User: The target is the transcription elongation factor SPT4 homolog from Mesangiospermae.

Target sequence: MGSAPAQIPTSFGHELRACLRCRLVKTYDQFRDAGCENCPFFKMEEDHERIVEVTTPNFNGIISVMDPSRSWAARWLRIGKFAPGCYTLAVSEPLTEEMQHVCQEERVQYVPPKRM

Starting antibody Fv, numbered sequentially along each chain: VH: DVQLQESGPSLVKPSQTLSLTCSVTGDTSRTRAWSWIRKFPGNRLEYMGYVRYSGSTNYNPSLKSRISITRDTSKNQYYLDLNSVTTEDTATYYCANRGLRYWGQGTLVTVSA VL: DIVLTQSPATLSVTPGNSVSLSCRASQSIDKFLHWYQQKSHESPRLLIKYASERASGIPSRFRGRGRGTRFRLSINSVETEDFGMYFCQQFITILKTFGGGTKLEIK

Folding the sequences together gives this model.
């Protein structure tokens, strides 16, 4: 089961957001239309409050990763198991406790950001 | 495919608790949240609040002392309780998803002595 | 605390004519505004999402525009089935609020 690539951001402006779990970077509209390719269990499509809850505009750095499973950068960033796509180096806030619980129920890994 | 239906009494006396049920079919996702909205005579709409599958809630501050929204996930049902009602609570009550894309048919509740 | 002010309160129109409805927000809500139609004895129906995108199944005569604090809903060549109430609704905050509505009625 190969990973299909995630969408690539259609613009690189103030509408970019990063997924708080997997750090995938897309525009708000891309998250609204198709969700996070790595986190379908968030069910964020067409749900503004969920999008704001599980994504953030507050992130630092963007890297394009075409083969995450074989990339030293992807291993360092802990995205080696995620779809090819654009990822942020860091997000400045964790998932809410409610959404961390969702990750636990879905049996998927969540690693909170390191303290600055 | 998502369908919502409100049920409950159409007449409630002042000072009693207004209690309504929203039955949801076609969506049992654990990540969804369900809302109550009411429309007063004169066509004013008021968002009342929502409950998540987990049971966590968010209420309109104007109702916070009187409102309770709960759920029974085994029945996929969501409940509104509004305490200490007055005639000002006469309205058509709707349930909907949190994003307000899917709405129930609405139920008119009259508060009258 | 975001107040939406709709105008006019009532709009009388002959079928075939076009109309424009206004919704103003007390502070910027960016594009996070929906428009709903509610006909007599029916539930609200989502017409326009995100200020400008027609919801599924909505005829092309309905058009939304705006961003920030000023929004409009246009209906080209009003049809008899279009009469009823129209509401704008902001969702930038958790506490969703609605405009007071515009009643579209036959002239």
């Amino acid at each position: 089961m190969g990973s299909a690539p995630a969408q690539i951001p259609t613009s690189f402006g103030h509408e970019l957001r990063a997924c708080l779990r997997c750090r995938l970077v897309k525009t708000y509209d891309q998250f609204r239309d198709a969700g996070c390719e790595n986190c379908p269990f968030f069910k964020m499509e067409e749900d503004h409050e969920r999008i704001v809850e599980v994504t953030t505009p507050n992130f630092n750095g963007i890297i394009s990763v075409m083969d995450p499973s074989r990339s030293w950068a992807a291993r360092w960033l802990r995205i080696g198991k995620f779809a090819p796509g654009c990822y942020t180096l860091a997000v400045s806030e964790p998932l809410t406790e409610e959404m961390q619980h969702v990750c636990q129920e879905e049996r998927v890994q969540y690693v909170p950001p390191k303290r600055m | 495919d998502v369908q919502l239906q409100e049920s409950g009494p159409s007449l409630v006396k002042p000072s009693q608790t207004l209690s309504l049920t929203c039955s949801v079919t076609g969506d049992t996702s654990r990540t969804r949240a369900w809302s109550w909205i009411r429309k007063f005579p004169g066509n004013r709409l008021e968002y009342m609040g929502y409950v998540r599958y987990s049971g966590s809630t968010n209420y309109n501050p104007s109702l916070k002392s009187r409102i309770s929204i709960t759920r029974d996930t085994s029945k996929n049902q969501y409940y509104l309780d509004l305490n200490s009602v007055t005639t000002e609570d006469t309205a058509t009550y709707y349930c909907a998803n949190r994003g307000l894309r899917y709405w129930g048919q609405g139920t008119l509740v009259t508060v009258s002595a | 605390d975001i107040v939406l002010t709709q105008s006019p309160a009532t709009l009388s129109v002959t079928p075939g004519n076009s109309v424009s409805l206004s919704c103003r927000a007390s502070q910027s809500i960016d594009k996070f505004l929906h428009w709903y139609q509610q006909k007599s004895h029916e539930s609200p129906r989502l017409l326009i999402k995100y200020a400008s995108e027609r919801a599924s199944g909505i005829p092309s005569r309905f058009r939304g525009r705006g961003r920030g604090t000023r929004f409009r809903l246009s209906i080209n060549s009003v049809e008899t089935e279009d009469f009823g109430m129209y509401f704008c609704q902001q969702f930038i905050t958790i506490l969703k609020t609605f405009g007071g509505g515009t009643k579209l009625e036959i002239k």

Advisor: All structures and binding effects here are inferred by computation, not observed.

User: The first candidate combines heavy-chain S29W with light-chain F32L, Y50D and E53W. What happens?

Advisor: Heavy-chain S29 has no steady contact. Light-chain F32 rests against target Y28 and H48, light-chain Y50 against target Y28 (with a hydrogen bond) and R32, and light-chain E53 salt-bridges that arginine. Predicted binding is greatly reduced, with no reliable pose. Disrupting this aromatic patch may be responsible.

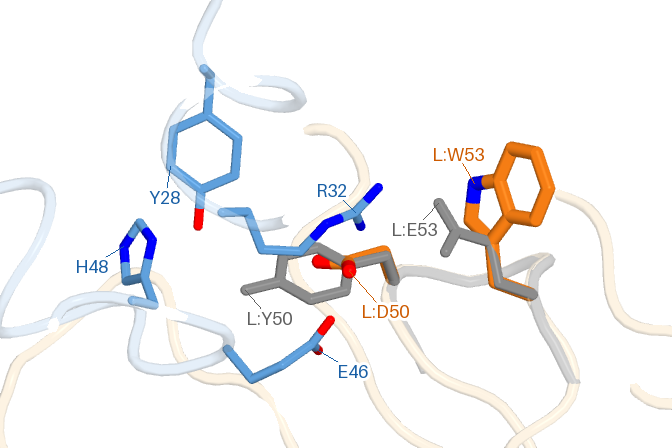
Light-chain E53W and Y50D overlaid on the template near target Y28 and R32, with old side chains gray, new ones orange and target residues blue. Each close-up shows one of several predicted models, with close polar atoms joined by dashes; a bond that most other predictions lack is treated as absent in the text.

User: What about heavy-chain T31R and S54R with light-chain F32V and E53Q?

Advisor: Heavy-chain T31 contacts target K43 and R50, and heavy-chain S54 hydrogen-bonds to target E98. The light-chain pair holds target Y28, H48 and R32. This is expected to be a much weaker binder. Its placement is uncertain, and no single loss can be blamed.

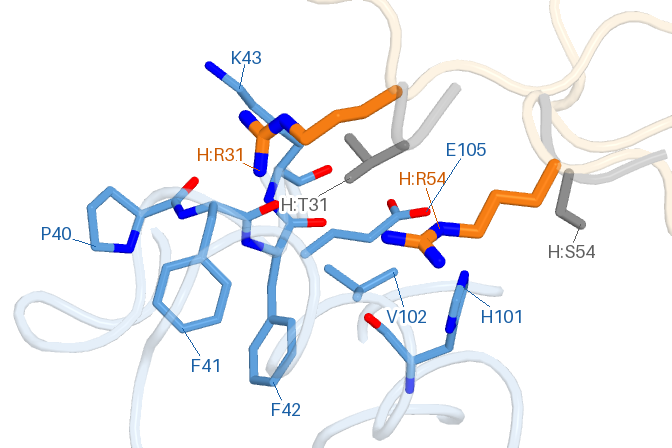
Heavy-chain T31R and S54R overlaid on the template near target K43 and E105.

User: And just light-chain Y50I and E53W?

Advisor: Both original residues contact target R32, and the tyrosine also meets target Y28. The pair is predicted to impair binding severely. No dependable pose emerges, suggesting that the ring, the acid or both matter.

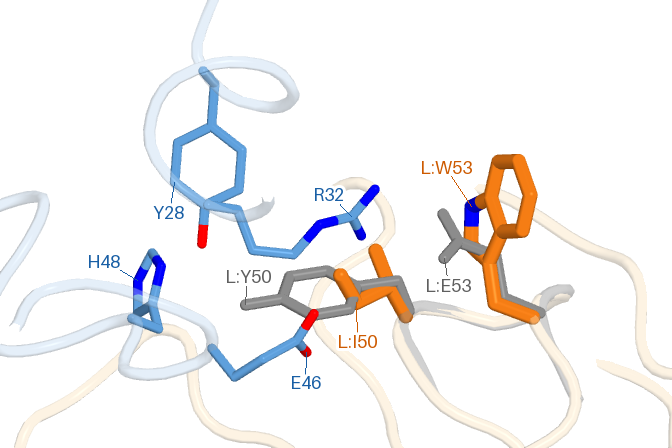
Light-chain Y50I and E53W overlaid on the template near target Y28 and R32.

User: Heavy-chain R32V and R98P with light-chain F32I and T93I?

Advisor: Heavy-chain R98 salt-bridges target D47 and E49, and light-chain F32 touches target Y28 and H48; the others lack steady contacts. Predicted binding is sharply reduced, leaving the pose unresolved. Lost ring packing or a proline-distorted loop could explain it.

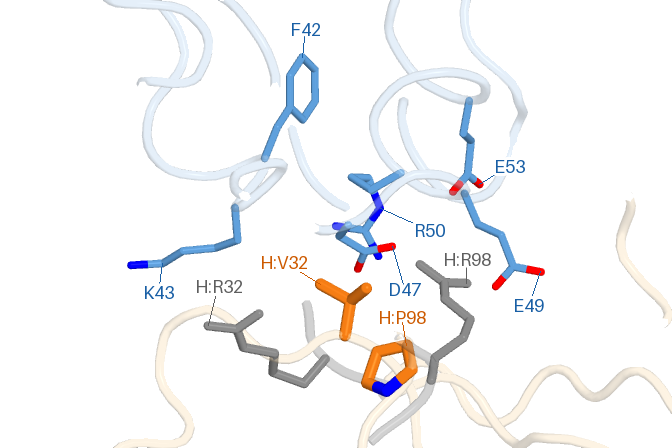
Heavy-chain R98P and R32V overlaid on the template near target D47, E49 and R50.

User: Heavy-chain R30H and R52Y with light-chain K49I and Y50G?

Advisor: In that order, the original residues graze target E105, salt-bridge target E53, salt-bridge target E46, and lie against target Y28 and R32. A far weaker binder is expected. It has no clear placement, perhaps because charge pairing and packing are removed together.

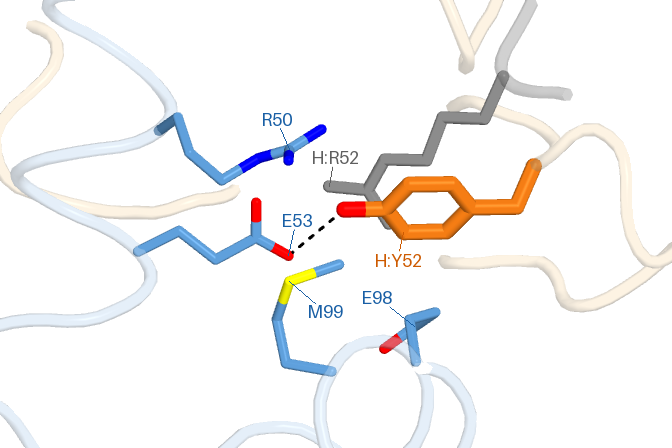
Heavy-chain R52Y beside target R50, E53 and E98.

User: How about heavy-chain R32D with light-chain I94T?

Advisor: The arginine has no steady partner, and the isoleucine only brushes target E49. Predicted binding is greatly improved, making this the template. The aspartate salt-bridges target R50, the threonine hydrogen-bonds to target E49, and heavy-chain S56 gains a hydrogen bond to target E98. Both mutations plausibly help by giving charged groups partners, but neither is tested alone.

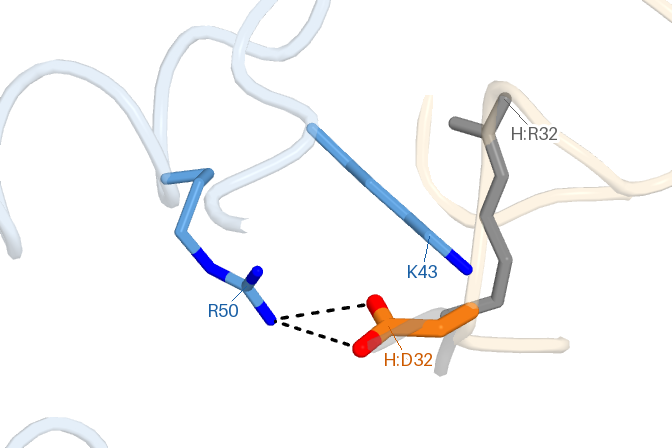
Heavy-chain R32D beside target K43 and R50.

User: Heavy-chain S56R with light-chain K31R?

Advisor: The serine hydrogen-bonds to target E98, and the lysine salt-bridges target D29. Predicted binding is essentially unchanged, so the template stays. The arginines form salt bridges with those same partners. Heavy-chain R52 gains a bridge to target E49 while light-chain T94 loses its hydrogen bond there, so the effects may cancel.

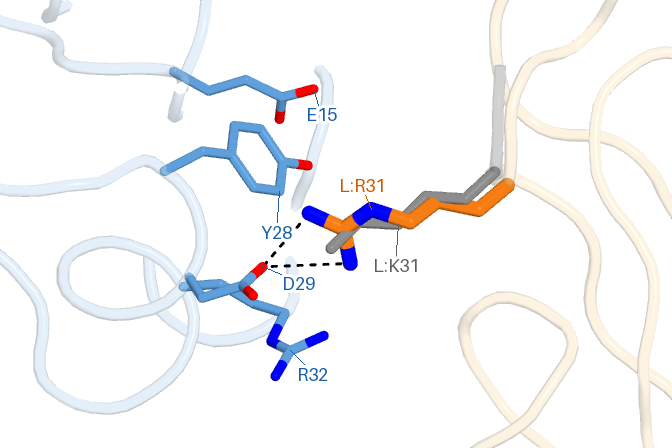
Light-chain K31R beside target E15, D29 and R32.

User: Suppose heavy-chain S56R and light-chain K31R come with heavy-chain R98I and light-chain T94P?

Advisor: The first two positions contact target E98 and D29. Heavy-chain R98 bridges target D47 but sits near the like-charged target R50, and light-chain T94 hydrogen-bonds to target E49. The combination is predicted to improve binding and becomes the template.

Heavy-chain R56 now bridges target E53 and E98, and light-chain R31 bridges target E15 and D29. The isoleucine lies against target D47, the proline against target E49. Heavy-chain R52 switches from target E53 and E98 to D47, and heavy-chain R101 pairs with target E46. Given the previous candidate, the added mutations probably matter, perhaps by easing repulsion and letting the arginines rearrange.

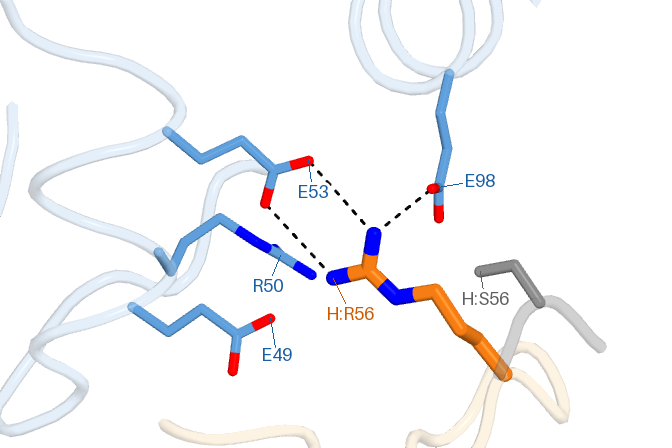
Heavy-chain S56R beside target R50, E53 and E98.

User: Heavy-chain R30K with light-chain I92L?

Advisor: The arginine salt-bridges target E45, and the isoleucine grazes target H48. Predicted binding is about the same, and neither mutation is kept. The lysine only skims target K43 and E45, and the leucine still grazes target H48, so that bridge seems dispensable.

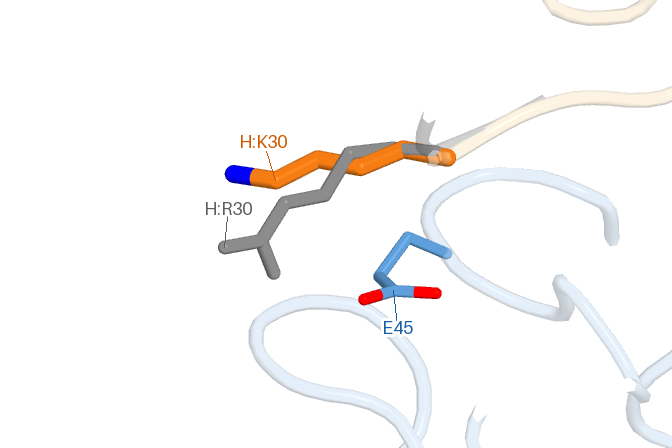
Heavy-chain R30K beside target E45.

User: Heavy-chain T31Y, R52H and I98N with light-chain F32V?

Advisor: Heavy-chain T31 brushes target K43, heavy-chain R52 and I98 contact target D47, and light-chain F32 meets target Y28 and H48. These mutations are predicted to impair binding heavily. No pose is trustworthy, possibly because two patches are weakened at once.

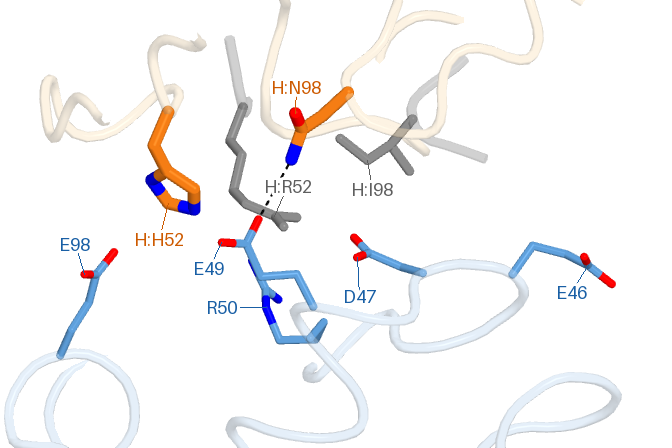
Heavy-chain R52H and I98N beside target D47, E49 and R50.

User: What of heavy-chain G99T with light-chain F91V?

Advisor: The glycine lightly touches target E46, and the phenylalanine presses against target H48. Predicted binding is reduced. The threonine adds packing against target E46, but heavy-chain R101 loses its bridge there. The valine scarcely reaches target H48, and light-chain Y50 lets go of target Y28. These losses likely outweigh the gains, which include a hydrogen bond from heavy-chain S54 to target E98.

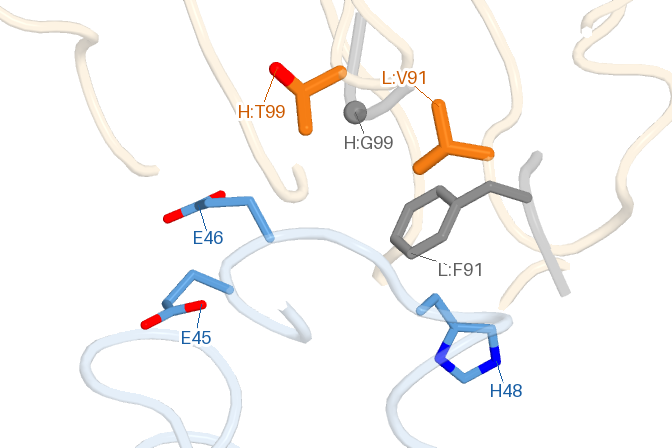
Heavy-chain G99T and light-chain F91V beside target E46 and H48.

User: Heavy-chain R30K and Y53L with light-chain L33F and I92E?

Advisor: Heavy-chain R30 bridges target E45 and light-chain I92 grazes target H48; the others lack steady contacts. This is expected to be a stronger binder and becomes the template. The lysine rests against target E45, while the new leucine and glutamate just brush target K43 and H48 respectively. Heavy-chain D32 gains packing against target K43, and light-chain Y50 loses its hydrogen bond to target Y28. These contacts do not clearly explain the gain.

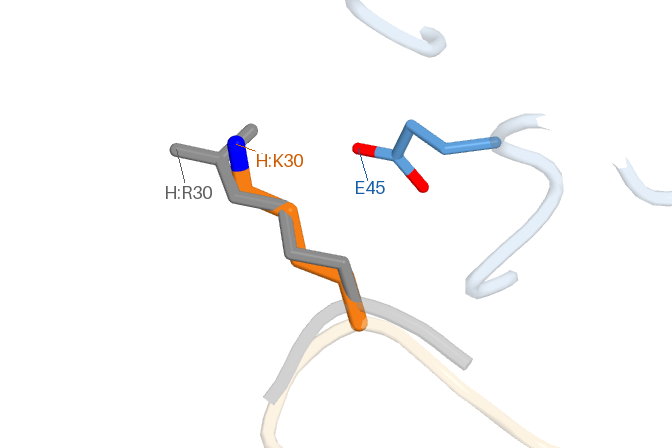
Heavy-chain R30K beside target E45.

User: Heavy-chain T31H, Y50S, L53F and S54A?

Advisor: Heavy-chain Y50 packs against and hydrogen-bonds to target E49; the others only skim target K43 or E98. Predicted binding is roughly unchanged, so the template stands. The new serine loses target E49, but light-chain K96 gains a salt bridge to it, which may compensate.

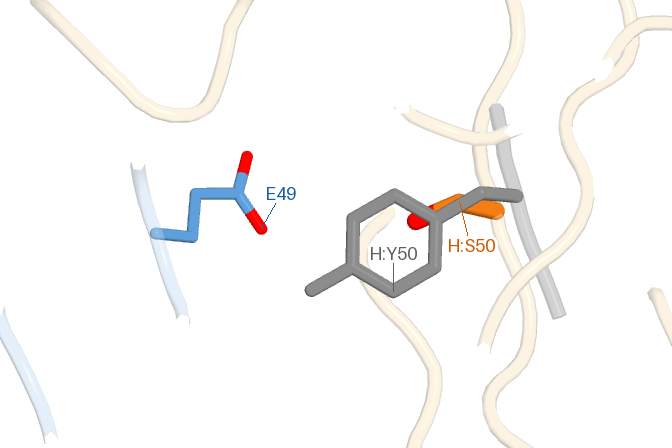
Heavy-chain Y50S beside target E49.

User: Heavy-chain R52D and R101K with light-chain R31K and Y50D?

Advisor: Heavy-chain R52 bridges target D47 and E49, heavy-chain R101 target E46, and light-chain R31 target E15 and D29. The tyrosine covers target Y28 and R32. Predicted binding is drastically reduced, with no settled pose. The new aspartates may be repelled by this acidic surface.

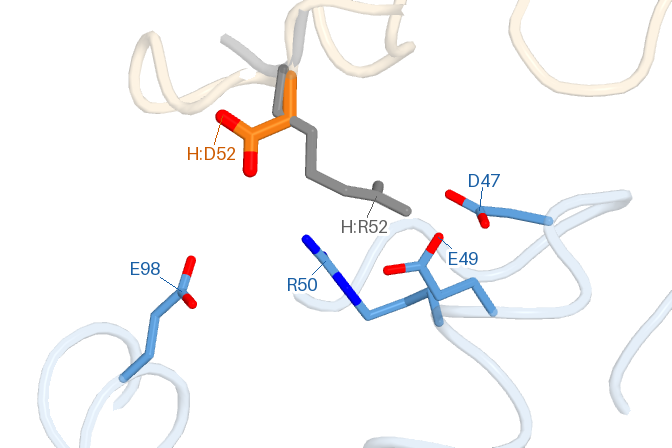
Heavy-chain R52D overlaid on the template near target D47 and E49.

User: Heavy-chain R52G with light-chain R31G, Y50Q and E53T?

Advisor: The arginines pair with target D47, E49, E15 and D29, while the tyrosine and glutamate together hold target Y28 and R32. A much weaker binder is expected. It cannot be placed reliably, probably because so many salt bridges disappear along with the ring.

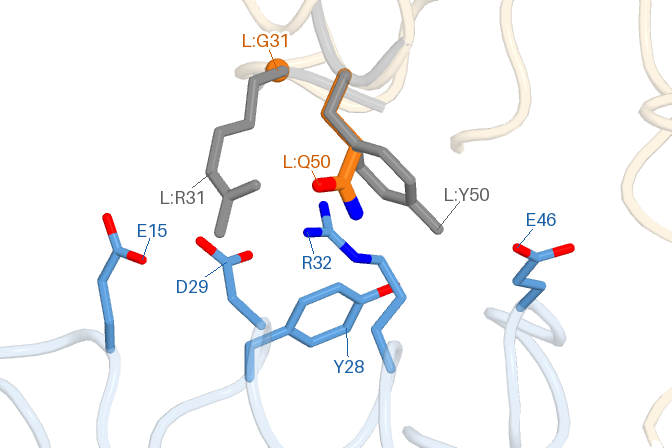
Light-chain Y50Q and R31G overlaid on the template near target Y28, D29 and R32.

User: Which design is best overall?

Advisor: It carries heavy-chain R30K, R32D, Y53L, S56R and R98I with light-chain K31R, L33F, I92E and I94P, and is predicted to bind far better than the start.

Its sequence: VH: DVQLQESGPSLVKPSQTLSLTCSVTGDTSKTDAWSWIRKFPGNRLEYMGYVRLSGRTNYNPSLKSRISITRDTSKNQYYLDLNSVTTEDTATYYCANIGLRYWGQGTLVTVSA VL: DIVLTQSPATLSVTPGNSVSLSCRASQSIDRFFHWYQQKSHESPRLLIKYASERASGIPSRFRGRGRGTRFRLSINSVETEDFGMYFCQQFETPLKTFGGGTKLEIK

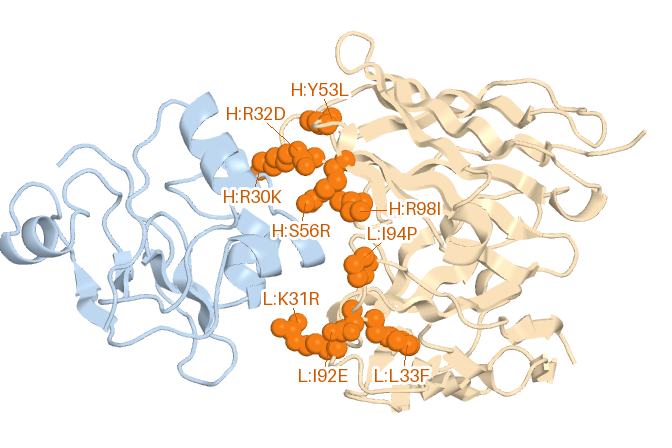
The final complex, with the target pale blue, the binder pale orange and mutated side chains as orange spheres.

User: What does this target want from a binder?

Advisor: The predictions favor positive side chains facing its acids: heavy-chain R52 at target D47 and E49, heavy-chain R56 at target E53 and E98, heavy-chain R101 at target E46, and light-chain R31 at target E15 and D29. Acids appear to suit its arginines, with heavy-chain D32 at target R50 and light-chain E53 at target R32.

They also favor aromatic light-chain F32, Y50 and F91 around target Y28, R32 and H48, and accommodate nonpolar heavy-chain I98 and light-chain P94 against target D47 and E49. Heavy-chain positions 30, 50 and 53 seem more tolerant. The predictions argue against removing the light-chain rings or heavy-chain R52: every candidate doing so fares worse, though always alongside other mutations.